# Nanobody mutations against a heavy-metal-associated domain

A methionine sits between two cysteines at the start of a helix in the heavy-metal-associated domain-containing protein from Neglectibacter. That helix and two neighbouring loops form the site approached by a designed nanobody of 124 residues. All structures and changes in binding described here come from computation, and none has been measured.

Target sequence: MFGKKDRQEIKIGINGMHCEMCSARMQKAFLDAKGVLKAEVSLSDKCADIVYDAGKISAKDLKNIVTETGYEPV

Starting nanobody: QVKLEESGGGLVQAGGSLRLSCAASERPSSIYAMAWFRQAPGAEREFVAVIDWKTDLAYYADSVKGRFTISRDNAKVTVYLQMNNLKREDTAVYFCAVATSPEAGFAPEDYDYWGQGTQVTVSS

Computed backbone of the complex, before any changes:
């Protein structure tokens, strides 16, 4: 049995997304990251709902992904 | 400086097709999107289509959905616009543009580099 999963959920506010291109790009960036299990980015709510394996990726890492994508975590 | 060269414009009868191409002279240090805009005489430049360079997803103005298809060749830093079922209202100068900002969307001011434009004229 490889690895236990430490599944956590987080909601991250995001500033700088102005259109569906932005939210789609943000969602792809989360889903490409190892340890992210689900990511739903809402343009209208200006946030992302993320399910992740805390053994592989931290909440800080997830916020860094927002910054690296070019947006601002709140 | 990145230079954009459009080609493929011309005169075509209504209902016809054209394929536009736009090649960048060199890869921008950061590329987020390549887009087509158009401008008819006396009008403002309007969005036609864009392809997101990070996701490879395409987005279209409502007026061209189902008739136009944007595609790309990443290795050549080239974007294409296949225009089918052309209408007189499609007559315009078509401009290729590149965005280097992740906040870029559908407005001309979101784009940093522009081609000189290629004329498309649709006759009836």
């Amino acid at each position: 049995m490889f690895g236990k999963k430490d599944r956590q959920e987080i909601k991250i506010g995001i500033n700088g997304m102005h259109c569906e291109m932005c939210s789609a790009r943000m969602q792809k960036a989360f889903l490409d990251a190892k340890g992210v299990l689900k990511a739903e980015v809402s343009l209208s709510d200006k946030c992302a709902d993320i399910v992740y394996d805390a053994g592989k990726i931290s909440a800080k890492d997830l916020k860094n992904i927002v910054t690296e994508t070019g947006y601002e975590p709140v | 400086q990145v230079k954009l060269e459009e080609s493929g414009g011309g005169l075509v009868q209504a209902g016809g097709s054209l394929r536009l191409s736009c090649a960048a002279s060199e890869r921008p240090s950061s590329i987020y999107a390549m887009a087509w805009f158009r401008q008819a005489p006396g009008a403002e430049r309007e969005f036609v289509a864009v392809i997101d360079w990070k996701t490879d997803l395409a987005y279209y103005a409502d007026s061209v959905k189902g008739r136009f298809t944007i595609s790309r060749d990443n290795a050549k830093v080239t974007v294409y616009l296949q225009m089918n079922n052309l209408k007189r209202e499609d007559t315009a100068v078509y401009f290729c543009a590149v965005a280097t900002s992740p906040e870029a969307g559908f407005a001309p001011e979101d784009y940093d580099y522009w081609g000189q434009g290629t004329q498309v004229t649709v006759s009836s």

Residues are numbered sequentially along each chain, without an antibody numbering scheme. The target's helix presents Glu20, Met21, Arg25 and Lys28, and its loops present Gly16, His18, Cys19, Gly70 and Tyr71. Every mutation is in the nanobody, and each mutant is made from, and compared with, the best design so far.

## D52I

Asp52 in CDR2 rests against target Met21 and forms a salt bridge with target Arg25. Replacing it with isoleucine is expected to hurt. The mutant has no reliably modelled position on the target, probably because a hydrocarbon side chain cannot pair with the arginine's charge.

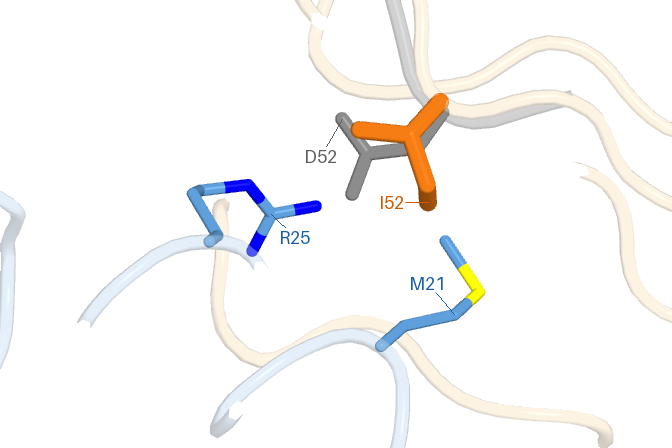
D52I laid onto the earlier design's pose near Met21 and Arg25, with the old side chain gray, the new one orange and target residues blue. In every panel, a dashed line is a polar contact in that particular model; the description keeps to bonds found in a majority of the models.

## E103S

Serine replaces CDR3's Glu103, which lies against target Gly16 and His18. Predicted binding is about the same, so Glu103 stays. The shorter serine still reaches His18, suggesting that neither the negative charge nor the Gly16 contact is essential.

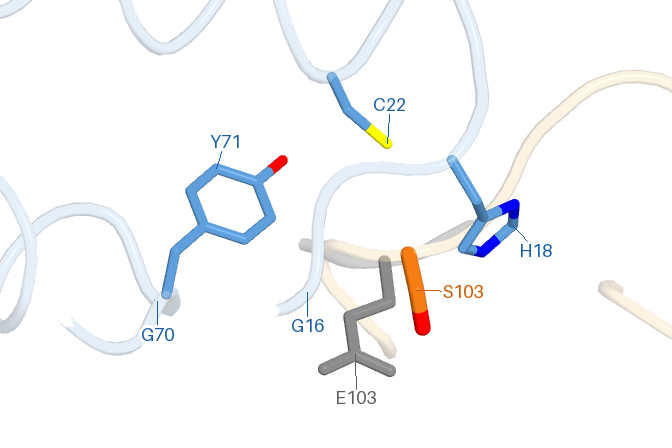
E103S beside target Gly16, His18 and Tyr71.

## Y32I

In CDR1, Tyr32 leans on target Arg25. The isoleucine mutant is a better predicted binder and becomes the best design so far. Ile32 only grazes Arg25, and the nanobody's Asp52 loses its contact with target Met21. These losses do not explain the gain, though removing the ring may let the surrounding loops settle more comfortably around the arginine.

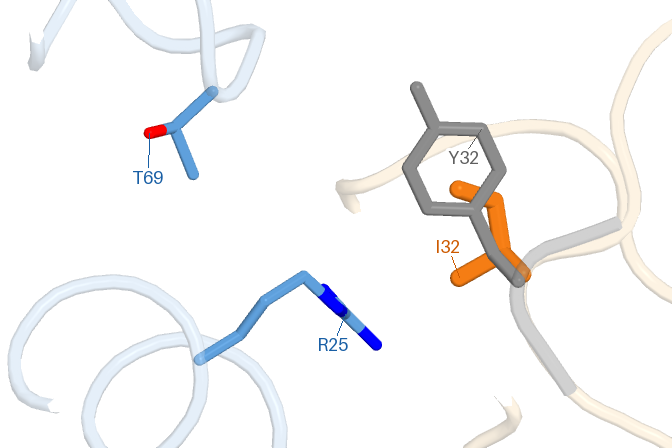
Y32I beside target Arg25 and Thr69.

## F106W

Phe106 in CDR3 sets its ring against target Met21. With tryptophan there, the nanobody is expected to be a much weaker binder. Its placement becomes uncertain, perhaps because the fused rings are too large for the space beside the methionine.

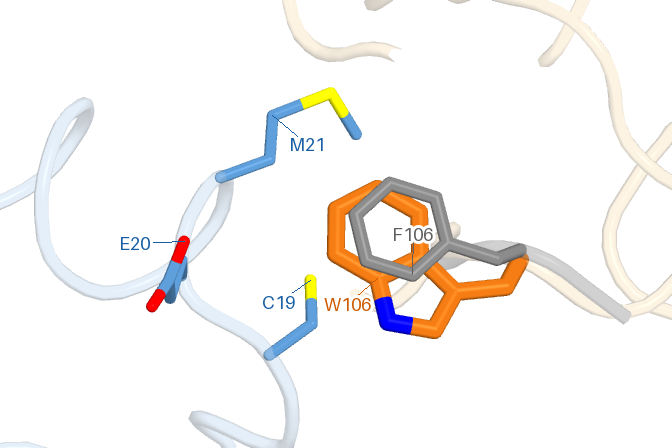
F106W near target Cys19, Glu20 and Met21.

## G105N

The adjacent Gly105, here changed to asparagine, just brushes target Cys19 and Met21. This mutation is expected to hurt badly. Asn105 presses on Cys19, and the nanobody's Asp52 regains target Met21 while its Glu103 loses target Gly16. The added side chain may shift the loop or disfavor a backbone shape that glycine adopts easily.

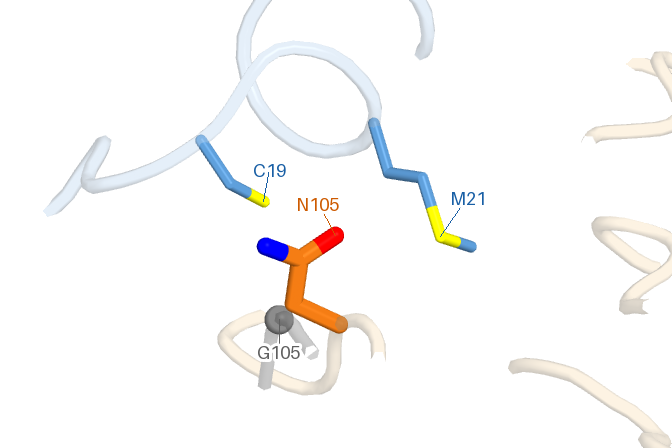
G105N beside target Cys19 and Met21.

## T55D

Thr55 in CDR2 sits against target Arg25 and Lys28. Aspartate in its place makes a far poorer predicted binder, with no dependable docking arrangement. Although an acid might seem to suit two basic neighbours, it lacks threonine's methyl group for packing and adds charge close to the nanobody's own Asp52. Either could be responsible.

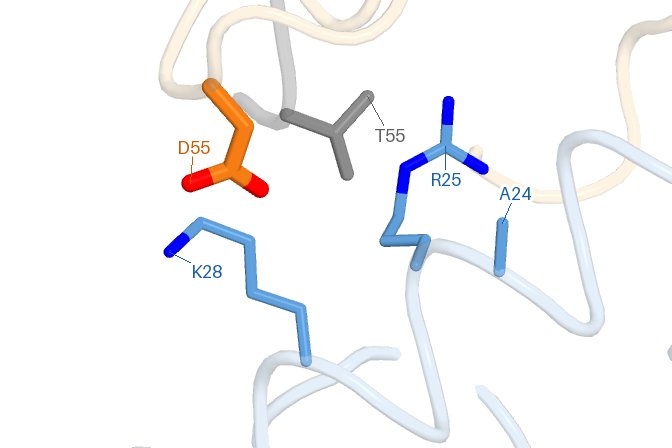
T55D near target Ala24, Arg25 and Lys28.

## Y111F

Tyr111 in CDR3 has no persistent contact with the target, and phenylalanine removes only its hydroxyl. The mutant is expected to be a weaker binder. Phe111 makes no lasting contact either, so the interface offers no explanation; the hydroxyl may help support the loop from within the nanobody.

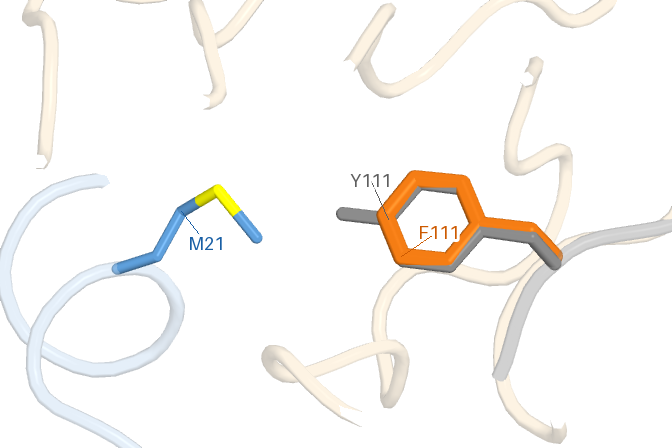
Y111F shown with target Met21.

## P102G

Pro102 in CDR3 nestles against target Gly70 and Tyr71, while its backbone hydrogen-bonds to target Arg25 and Tyr71. Glycine here is expected to hurt severely. No well-defined complex emerges, plausibly because glycine both loosens the backbone that makes those bonds and leaves no side chain for packing.

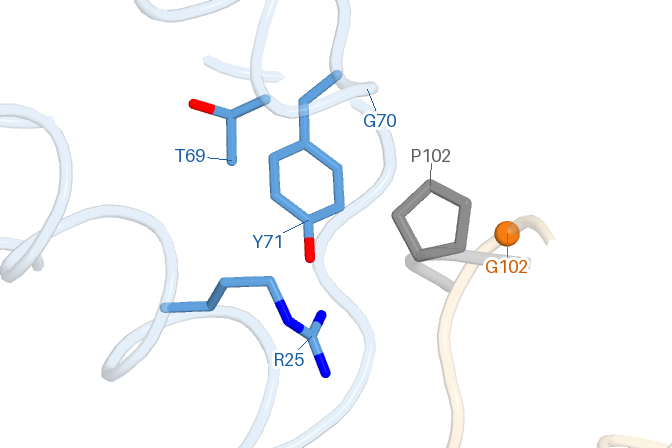
P102G laid onto the earlier design's pose near target Arg25, Gly70 and Tyr71.

## D52Q

Glutamine is substituted for Asp52, whose contact in the best design so far is the salt bridge to target Arg25. The result is a much poorer predicted binder that cannot be placed with confidence. Glutamine is polar but longer and uncharged. Taken with D52I, this suggests that the arginine needs a short, negatively charged partner.

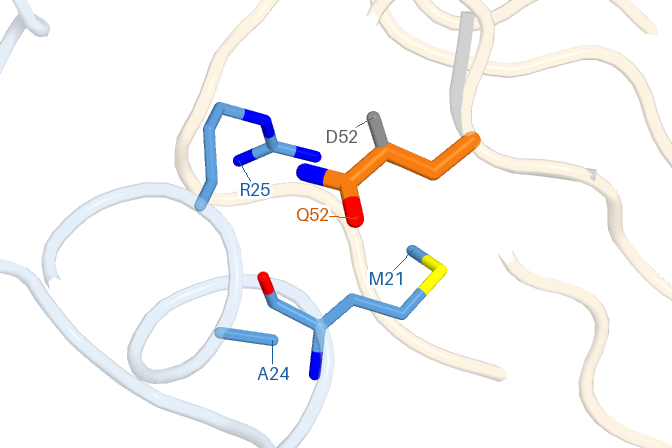
D52Q laid onto the earlier design's pose near target Met21 and Arg25.

## E103R

Glu103 now hydrogen-bonds to target His18 as well as lying against it and Gly16. Reversing the charge with arginine is expected neither to help nor to hurt, and the mutation is not kept. Arg103 skims target Asn15, Gly16, His18, Cys22, Gly70 and Tyr71 without packing firmly. As with serine, the position appears to care little about charge.

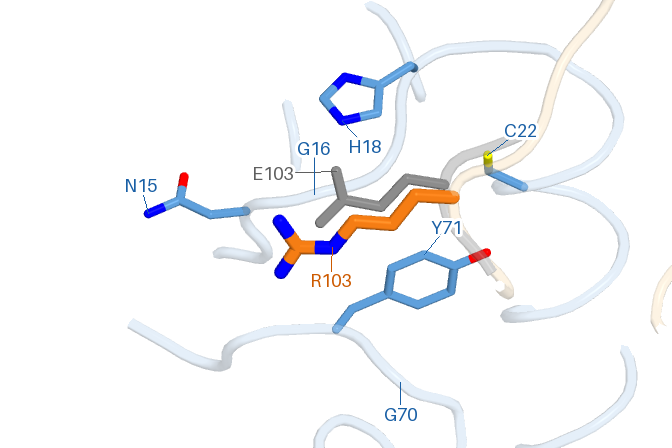
E103R among target Asn15, Gly16, His18, Cys22, Gly70 and Tyr71.

## K54E

Lys54 in CDR2 lies alongside target Arg25. The glutamate mutant is a comparable predicted binder, so lysine remains. Glu54 forms a salt bridge with target Lys28 but also approaches the negative charge of target Asp32, and the two effects may cancel. Elsewhere, the nanobody's Phe106 gains contact with target Cys19.

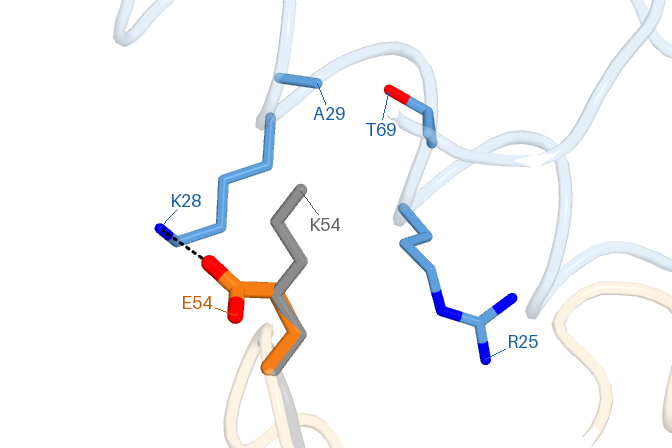
K54E near target Arg25, Lys28 and Ala29.

## Y111N

Asparagine takes the place of Tyr111, which still lacks a steady partner on the target. A far weaker binder is expected. The complex is no longer reliably modelled, which would fit a role for the tyrosine ring in holding CDR3 in shape.

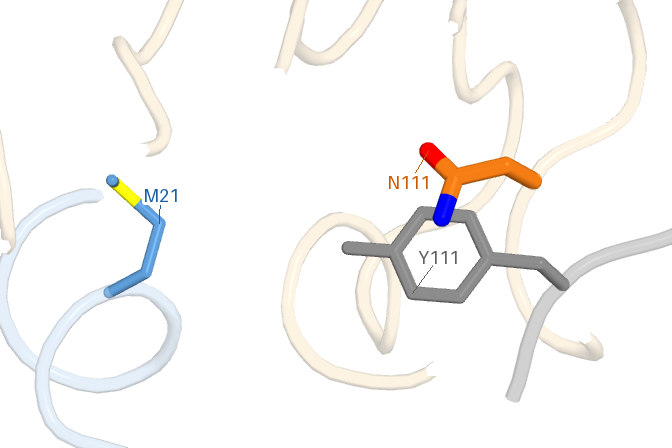
Y111N shown with target Met21.

## P102A

Alanine replaces Pro102, the residue that packs against target Gly70 and Tyr71 and makes backbone hydrogen bonds to Arg25 and Tyr71. The change is expected to help, and it joins Y32I in the best design so far.

Ala102 keeps all of these contacts while its neighbours adjust. The nanobody's Ala33 and Asp52 now meet target Met21, Phe106 moves off that methionine, and Glu103 reaches target Tyr71. Alanine may relieve a constraint imposed by the proline ring while retaining the small side chain and backbone restraint that glycine lacks.

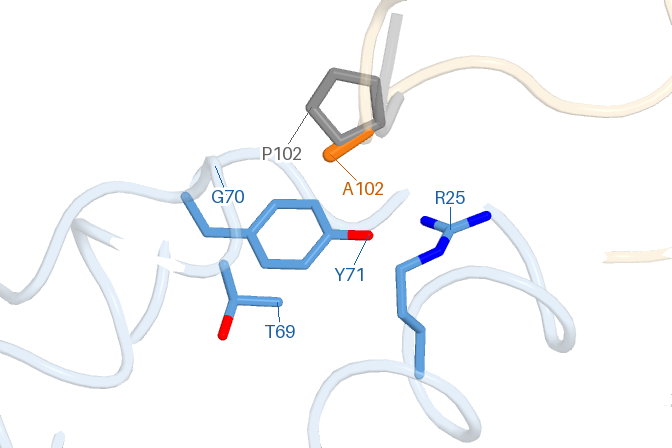
P102A beside target Arg25, Gly70 and Tyr71.

## F106Y

Phe106 now rests on target Cys19, and tyrosine adds a hydroxyl to its ring. Predicted binding is essentially unchanged, and phenylalanine is retained. Tyr106 makes the same contact, so there seems to be room for a hydroxyl but no useful partner for it.

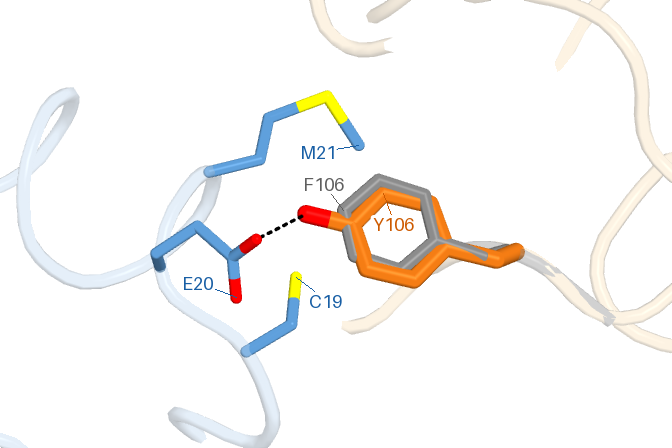
F106Y beside target Cys19, Glu20 and Met21.

## A102I

Isoleucine enlarges Ala102, which touches target Gly70 and Tyr71 and bonds through its backbone to Arg25 and Tyr71. This mutant is expected to be a much weaker binder.

Ile102 preserves those interactions and also presses on Arg25, but other contacts shift. The nanobody's Ala33 leaves target Met21 as Phe106 returns to it, Lys54 leaves target Arg25, and Glu103 loses its hydrogen bond to target His18. The branched side chain probably wedges the partners out of their preferred fit.

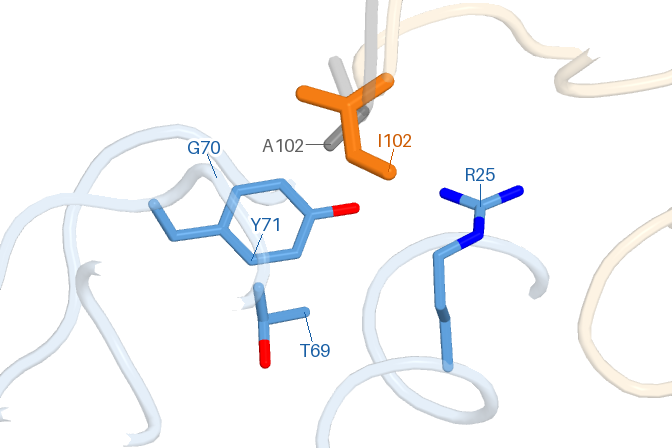
A102I beside target Arg25, Gly70 and Tyr71.

## E103Y

Tyrosine is introduced at Glu103, which contacts target Gly16, His18 and Tyr71 and hydrogen-bonds to His18. The mutation is expected to hurt greatly, and the nanobody finds no settled position. Since serine and arginine were tolerated in an earlier design, the rigid, bulky ring is a likelier cause than the loss of charge.

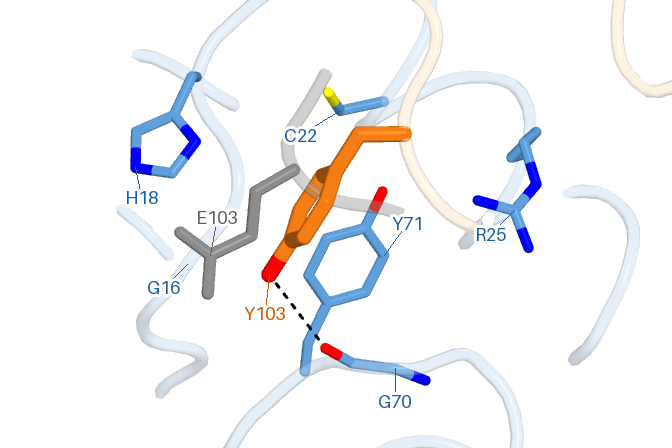
E103Y among target Gly16, His18, Gly70 and Tyr71.

## K54F

Lys54, which packs against target Arg25, becomes phenylalanine. The mutant is a better predicted binder and is carried forward with Y32I+P102A. Phe54 spreads across target Arg25, Lys28 and Ala29. Its ring probably suits the alanine and the hydrocarbon stems of the two basic residues. Removing a positive charge may also contribute, although glutamate did that without a net gain.

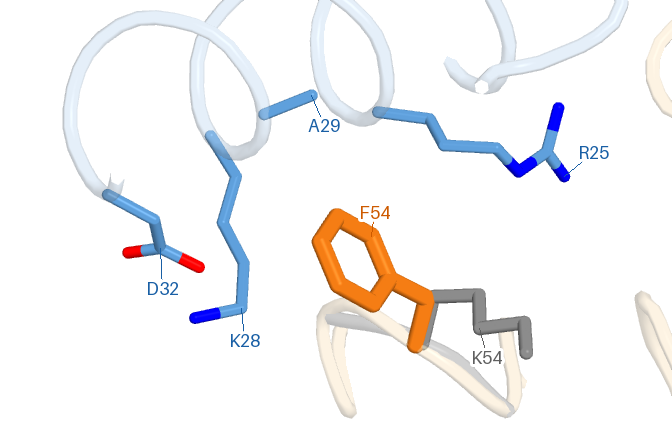
K54F near target Arg25, Lys28, Ala29 and Asp32.

## F106Y revisited

With Phe54 in place, tyrosine is again substituted for Phe106, which still lies on target Cys19. The mutant is expected to bind about equally well and is not adopted. Tyr106 keeps the Cys19 contact, and its hydroxyl again appears to add nothing.

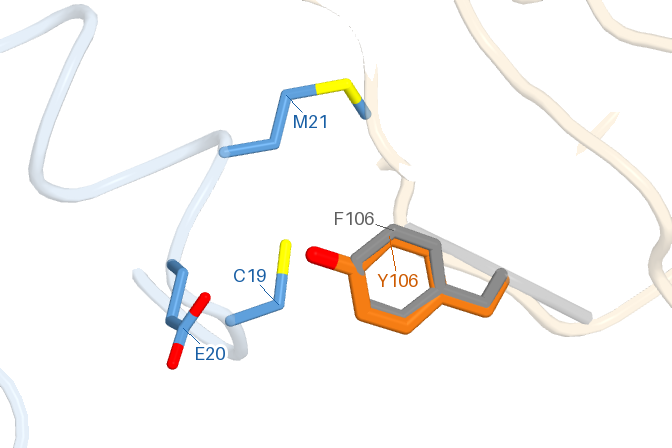
F106Y in the Phe54 design, beside target Cys19, Glu20 and Met21.

## Y111R

Tyr111, at this stage lightly touching target Met21, is changed to arginine. The mutant is a far poorer predicted binder, and its docking is uncertain. So faint a contact hardly explains the loss. Together with the phenylalanine and asparagine mutants, it suggests that both ring and hydroxyl support the nanobody's own structure.

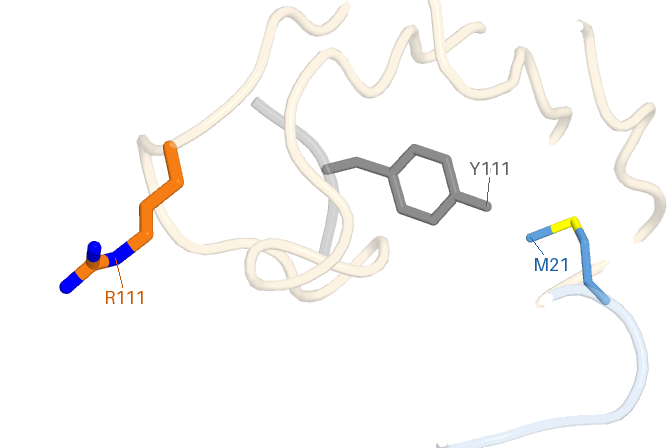
Y111R laid onto the earlier design's pose, with target Met21.

## The resulting design

The best design overall is Y32I+K54F+P102A. It is expected to be a much stronger binder than the starting nanobody, and its interface is modelled with confidence.

Final nanobody: QVKLEESGGGLVQAGGSLRLSCAASERPSSIIAMAWFRQAPGAEREFVAVIDWFTDLAYYADSVKGRFTISRDNAKVTVYLQMNNLKREDTAVYFCAVATSAEAGFAPEDYDYWGQGTQVTVSS

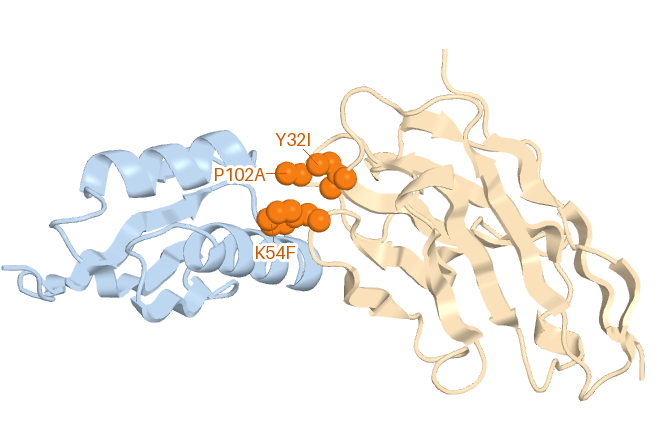
The final complex, with the target pale blue, the nanobody pale orange and the side chains that differ from the start as orange spheres.

## What the target wants from a binder

The predictions favor a binder organized around target Arg25 and Met21. Arg25 takes a salt bridge from the nanobody's Asp52 and a backbone hydrogen bond from position 102, where small alanine fits against target Gly70 and Tyr71 better than proline does. Met21 is covered by the nanobody's Ala33, Val50, Asp52 and Tyr59, of which only Asp52 was varied. Further along the target helix, Arg25, Lys28 and Ala29 favor an aromatic ring at binder position 54, with threonine beside it at 55.

Elsewhere in the nanobody, the predictions prefer isoleucine to tyrosine at 32, glycine at 105, a single aromatic ring at 106 and tyrosine at 111, despite its scant contact. Position 103 accepts small or flexible polar side chains regardless of charge. They disfavor removing the acid at 52, adding one at 55, placing glycine or a bulky branched residue at 102, and crowding the target's Gly16 to Cys19 loop with tyrosine at 103, asparagine at 105 or tryptophan at 106.